# Designing a minibinder for an Hpt domain protein

The site on this Hpt domain protein from Micrococcaceae poses a problem of mixed chemistry. Its helices expose leucines, valines and aromatic rings among amides and charges of both signs, so a binder must cover greasy surface without stranding polar groups. All structures and binding outcomes here are computed predictions, not measurements.

Target sequence: MRATTAPLHTLVSTCPGGNSPSTGAHGSSSRPLLDPAVLDKLRADLDDYEEVWRVFVRNFIAALPLKTDRLRLAMTTGDLTGAIDALLSIKTASQQVGAERLAALAGDLELAVREATRDRDPSGVLPWLAAEHLPRILQRAGQTCYILESHLKKTP

Starting binder, 64 residues in two helices: MKKKELIKKIFKVIKIFRKRIMEIYDKNAEEDDGSEEERERYYRAALDLLRDFNKEAVKVIRKQ

Predicted starting complex, target first:
Amino acid sequence: MRATTAPLHTLVSTCPGGNSPSTGAHGSSSRPLLDPAVLDKLRADLDDYEEVWRVFVRNFIAALPLKTDRLRLAMTTGDLTGAIDALLSIKTASQQVGAERLAALAGDLELAVREATRDRDPSGVLPWLAAEHLPRILQRAGQTCYILESHLKKTP
Amino acid sequence: MKKKELIKKIFKVIKIFRKRIMEIYDKNAEEDDGSEEERERYYRAALDLLRDFNKEAVKVIRKQ
Repeated sequence: MRATTAPLHTLVSTCPGGNSPSTGAHGSSSRPLLDPAVLDKLRADLDDYEEVWRVFVRNFIAALPLKTDRLRLAMTTGDLTGAIDALLSIKTASQQVGAERLAALAGDLELAVREATRDRDPSGVLPWLAAEHLPRILQRAGQTCYILESHLKKTP
Repeated sequence: MKKKELIKKIFKVIKIFRKRIMEIYDKNAEEDDGSEEERERYYRAALDLLRDFNKEAVKVIRKQ
């Protein structure tokens, strides 16, 4: 089976630059890194409270490394319940800010964890799933935070 | 800001975020083939986000 590892330098292809993506298959790579409509709607709903949405975004940025660290710890120690809790927390928080790519990756890993542990000891499989999946999740988490910070600086 | 107006603004913001967070919960519960336990986990994650946000939103509104 071929390894289909996306290079770390494919950030240009995920930028909203107006180029149409030529994708024939669905998956986490087909979702935007950040869907600006999610935050735009929140800002519109909070039009008199501009600073509140900024606090919401800053809280996500500050909390995300803690959430991914909890995920890493739970997976490397075989803590199935902790891993699922951390993945759902990451997914839900990512959806709140429009980080659709990160949310999809968390959902994909949650499903992989559930499938891999149906008939197996979690301590035997979770560390290997972490080695396989966490690098991409961490990369997308960093990219998401970087873009969100630029939104905090540029928005009037 | 008068206390009555402050309280009204706080409740309005909380209502907006509660609606958003519950919409995300509903979407996730429908998309996943989730057991009752899985749905409960999504609900807890939604409530944690709401609680954390409400605390910070109150701070911001009080500073105005």

Each mutant is built on, and compared with, the best design so far, called the current lead. Edits always refer to binder residues.

## K9->T, F17->W and L49->F

Should the binder carry these edits, its predicted affinity will fall. On helix 1, T9 still meets target Y49, while W17 loses target L46 and gains a hydrogen bond to target Q96. On helix 2, F49 leaves target T92 for F56 and Q96. Two enlarged side chains now share target neighbors, which may crowd them.

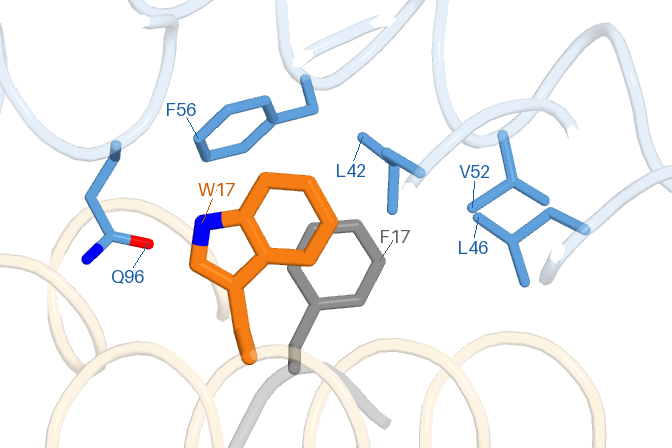
F17->W beside target L42, L46, V52, F56 and Q96, with the old side chain gray, the new one orange and target residues blue. In every panel, a dashed line is a polar contact in that particular model; the text goes by what most predictions agree on, which may be fewer bonds.

## K27->E, A57->R and Q64->H

All told, this mutant is predicted to bind far more weakly. K27 on helix 1, A57 on helix 2 and the terminal Q64 only graze target E100, V52 and Y49, respectively. The mutant cannot be placed reliably, and such faint contacts do not explain why.

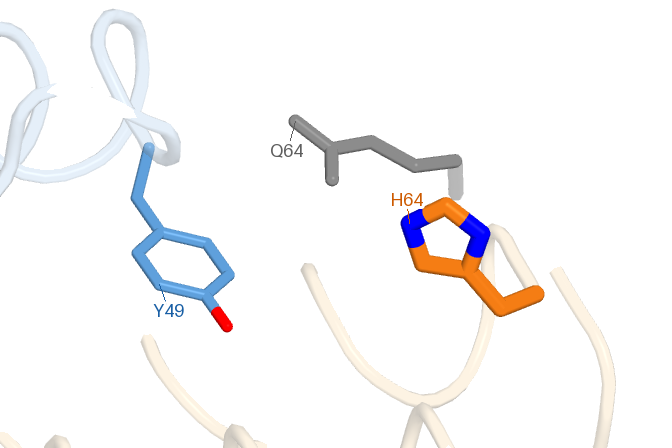
Q64->H near target Y49, with the mutant laid onto the earlier design's pose.

## I16->K, E31->D and Q64->E

This mutant should bind less tightly than the current lead. I16 on helix 1 lies against target D45 and L46, whereas lysine merely brushes D45. D31 loses a faint contact with target K91, and E64 approaches the like charge of target E50. Both lost packing and repulsion could contribute.

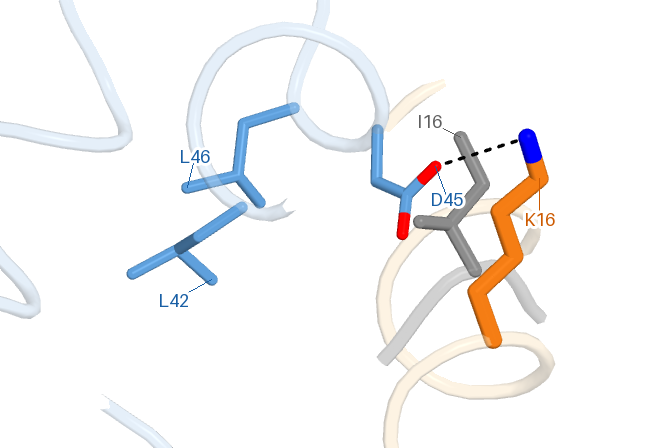
I16->K beside target L42, D45 and L46.

## N28->Q, R41->I and E56->S

Against the target, this form is predicted to perform far worse. In the current lead, N28 on helix 1 hydrogen-bonds to target Q95. On helix 2, R41 covers target I84 and L88 and pairs with D85, while E56 touches target V55. No dependable pose emerges, though isoleucine certainly cannot supply arginine's salt bridge.

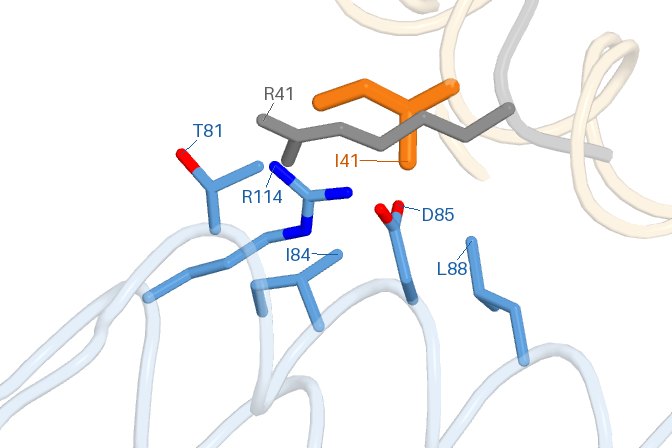
R41->I among target T81, I84, D85, L88 and R114.

## R20->Q

With this edit alone, predicted affinity rises. R20 on helix 1 touches target L42 and hydrogen-bonds to the backbone of target Q96. Glutamine keeps both contacts, then adds packing and a hydrogen bond with the Q96 side chain. A neutral amide can both donate and accept, which probably suits this partner. The mutant becomes the current lead.

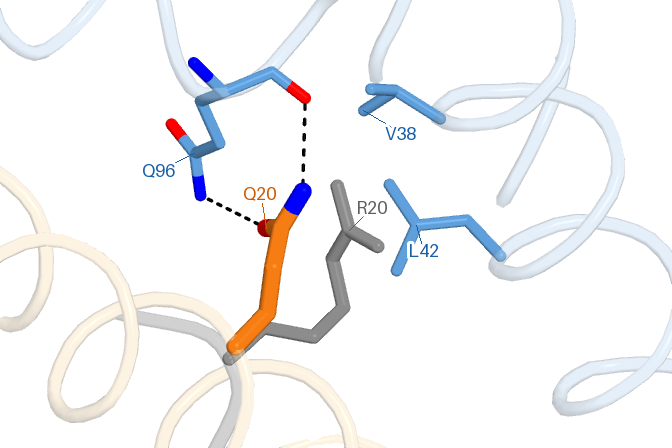
R20->Q beside target V38, L42 and Q96.

## K12->L, I24->T and A45->G

Overall, the mutant is expected to bind much more weakly. On helix 1, L12 loses target Y49, and T24 gives up target T92, Q95 and Q96. On helix 2, G45 trades packing on target L88 for a backbone hydrogen bond to T92. The binder shifts, pulling I16 and F17 off target L46. Lost nonpolar bulk and glycine's flexibility may both unsettle the fit.

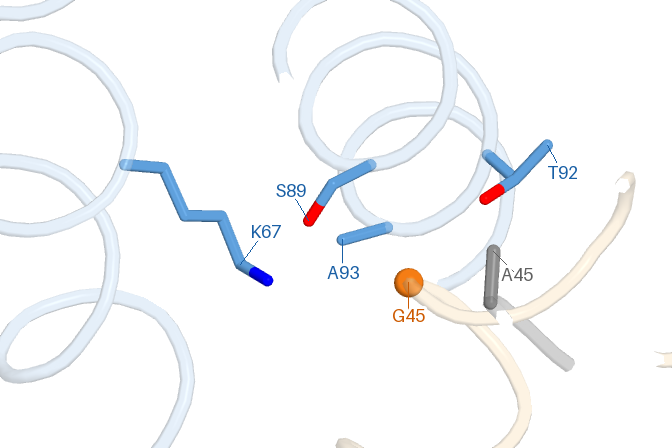
A45->G near target S89, T92 and A93, with the old binder laid onto the new pose.

## F17->L, I21->Y and E38->V

This mutant should hold the target less tightly than the current lead. On helix 1, L17 keeps target F56 but loses L42 and L46, while Y21 adds a hydrogen bond to target Q96. V38 on helix 2 drops the salt bridge to target R114, which binder D32 picks up. Thinner hydrophobic packing is a plausible cause.

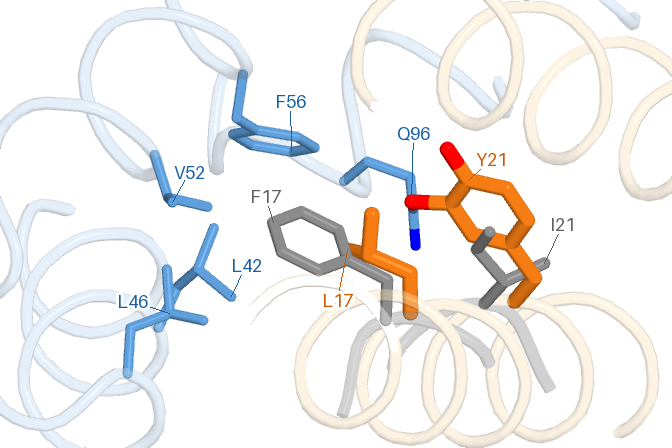
F17->L and I21->Y beside target L42, L46, V52, F56 and Q96.

## E31->L, F53->Y and V60->I

This form fares far worse in the prediction. E31 on helix 1 has no stable contact to lose. On helix 2, F53 rests on target V52 and F56, and V60 on target E51, V52 and V55. Both gain bulk and might clash, but the mutant's placement is too uncertain to tell.

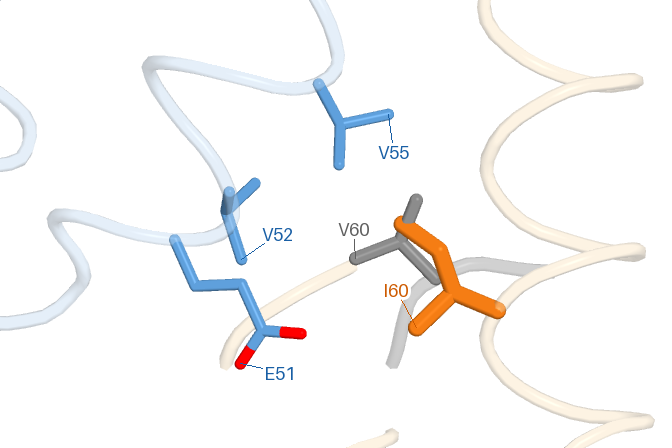
V60->I beside target E51, V52 and V55.

## I16->A, F17->D and E38->F

Should the binder take these edits, its computed affinity will drop sharply. No trustworthy pose results. I16 and F17 normally cover target L46, so the edits shrink that cover and probably put a carboxylate against hydrocarbon. F38 also cannot replace the salt bridge to target R114.

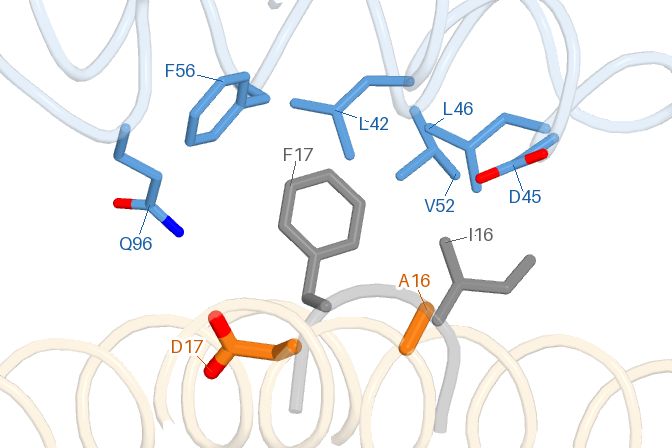
F17->D and I16->A near target L42, D45, L46 and F56, with the mutant laid onto the earlier design's pose.

## R41->M, E56->D and V60->I

Taken together, these helix 2 edits give far weaker predicted binding. M41 keeps target L88 and adds I84, D56 hydrogen-bonds to target N59 where glutamate packed against it, and I60 loses target E51. These modest changes do not explain the drop, although V60->I has now appeared twice in much weaker mutants.

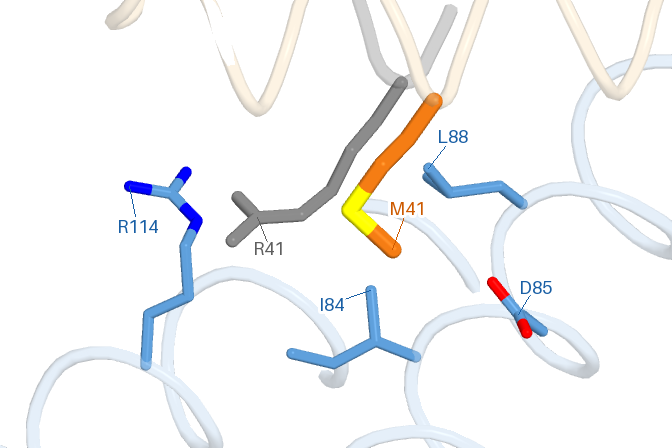
R41->M among target I84, D85, L88 and R114.

## K12->E, F17->L and K27->E

This mutant should bind far less tightly than the current lead. All three edits lie on helix 1, where K12 touches target Y49, F17 covers target L42, L46 and F56, and K27 sits near target R31. Glutamate might seem a better partner for that arginine, yet no reliable complex is modelled. Losing the F17 ring is again a suspect.

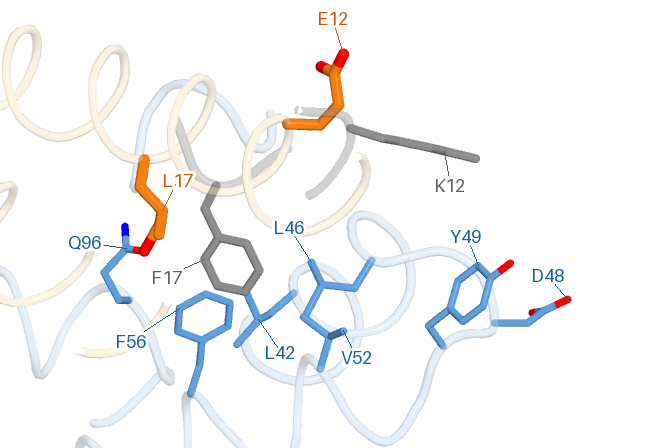
F17->L and K12->E near target L42, L46, D48, Y49 and F56.

## K9->L, D32->R and F53->N

Against the target, this form is predicted to perform far better. L9 on helix 1 keeps target Y49. In the connecting loop, where D32 had no lasting contact, arginine pairs with target E110 and packs on L111, despite the nearby positive K91. N53 on helix 2 keeps target F56 and hydrogen-bonds to Q96, while binder F17 trades target L46 for V52. The new polar pairings plausibly help, but no edit is tested alone. All three enter the current lead.

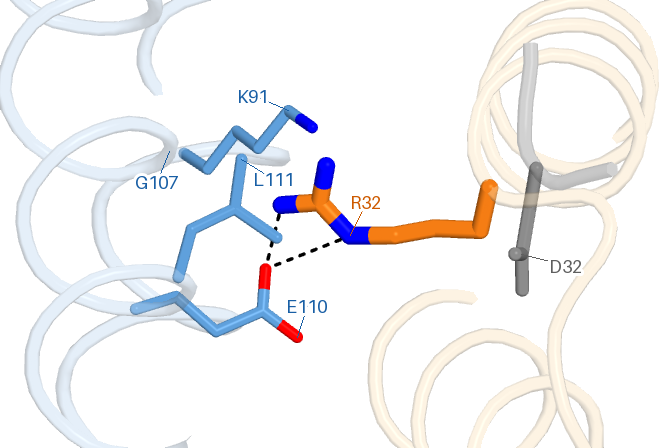
D32->R beside target K91, G107, E110 and L111.

## K12->A

If the binder carries this edit, its predicted affinity holds steady. Alanine on helix 1 retains only a trace of lysine's contact with target Y49, suggesting that this contact contributes little. The current lead keeps K12.

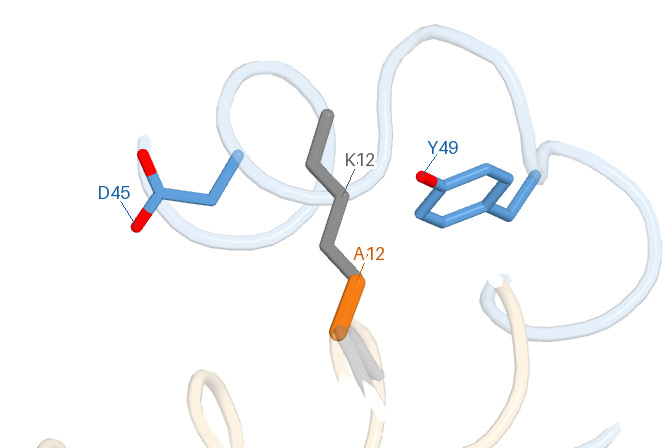
K12->A near target D45 and Y49.

## K12->F, A45->I and D52->S

All told, this mutant is computed to bind more strongly. F12 on helix 1 moves from target Y49 to L46, which binder F17 also regains. On helix 2, I45 extends from target L88 to S89, and S52 hydrogen-bonds to target N59, where aspartate had no steady partner. Fuller coverage of two exposed leucines is a likely benefit, though the credit cannot be divided. The three edits join the current lead.

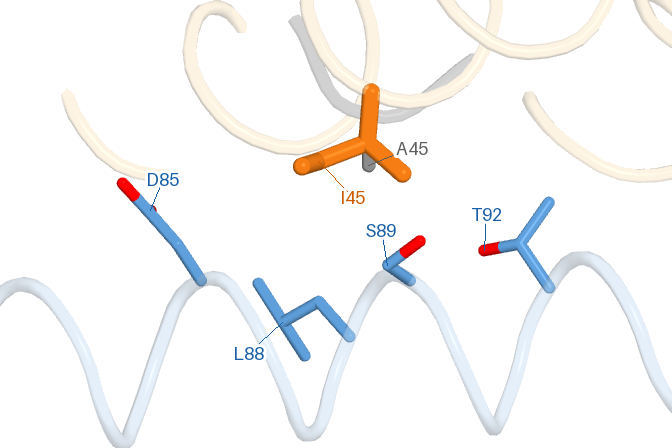
A45->I beside target D85, L88, S89 and T92.

## I21->K, R32->D and I45->N

This mutant should bind much less tightly than the current lead. I21 on helix 1 packs against target Q96, and I45 on helix 2 against target L88 and S89. Both turn polar, while loop residue 32 takes the same charge as its former partner, target E110. With no credible pose, any of these could be responsible.

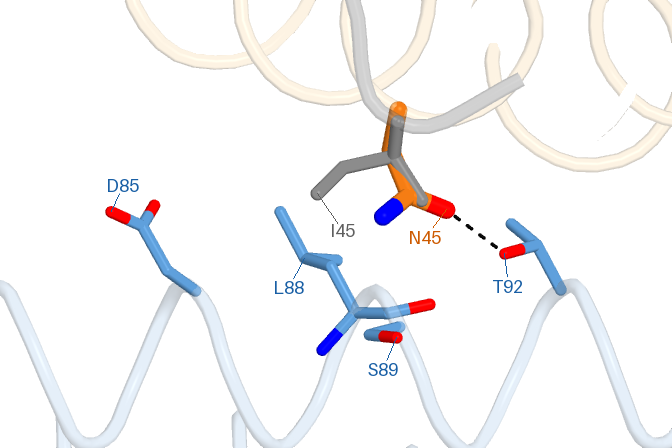
I45->N beside target D85, L88, S89 and T92.

## Q20->Y, R32->N and R41->Y

This form is predicted to perform on a par with the current lead. Y20 leaves target Q96 to pack and hydrogen-bond with target K41, L42 and D45. N32 loses target E110, and Y41 keeps target I84 and L88 without the D85 salt bridge. New contacts, including binder E37 with target R114, may offset the losses. The edits are not kept.

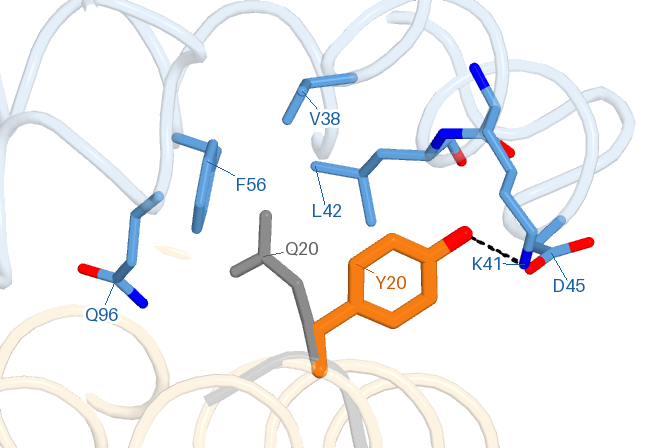
Q20->Y among target K41, L42, D45 and Q96.

## Q20->G, E38->R and N53->E

Should the binder carry these edits, its expected affinity will stay about the same. G20 loses target Q96, but E53 hydrogen-bonds to it in place of target N59. R38 pairs with target E110 despite neighboring positive charges, and binder E37 takes over target R114. Polar partners here appear exchangeable. The current lead is unchanged.

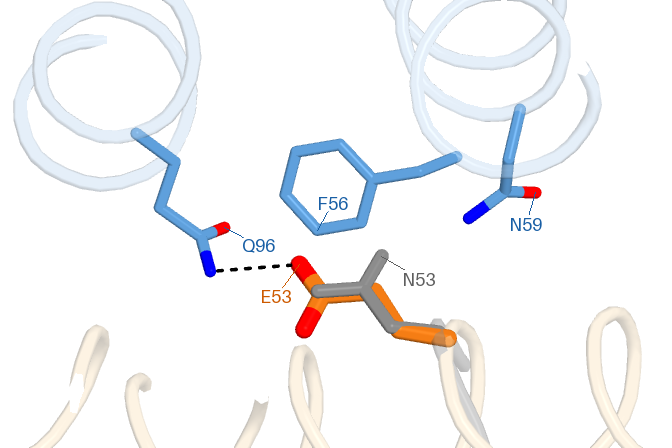
N53->E beside target F56, N59 and Q96.

## What the target wants

The best design carries K9->L, K12->F, R20->Q, D32->R, A45->I, D52->S and F53->N. It is predicted to bind far better than the start, with a confidently modelled interface.

Final sequence: MKKKELIKLIFFVIKIFRKQIMEIYDKNAEERDGSEEERERYYRIALDLLRSNNKEAVKVIRKQ

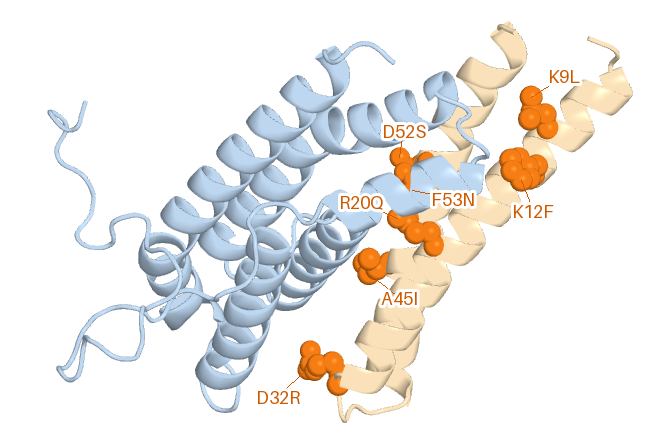
The final complex, with the target pale blue, the binder pale orange and side chains that differ from the start as orange spheres.

The predictions favor a nonpolar face on helix 1. Binder L9, F12, V13, I16 and F17 cover target L42, L46, Y49, V52 and F56, while I21 and I24 lie against target Q96. On helix 2, they favor aliphatic side chains at 45, 49 and 60, facing target L88, T92 and V55, respectively.

Around this packing, the favored side chains are hydrogen-bonding ones: Q20 for target Q96, N28 for target Q95, and S52 and N53 for target N59. Binder R32, E38 and R41 complement target E110, R114 and D85. These charges and Q20 can be replaced without predicted loss when other contacts form.

The predictions argue against replacing I16, F17 or I21, making position 45 glycine or asparagine, and introducing K27->E or V60->I. Each warning rests on mutants with several edits, so the individual costs remain uncertain.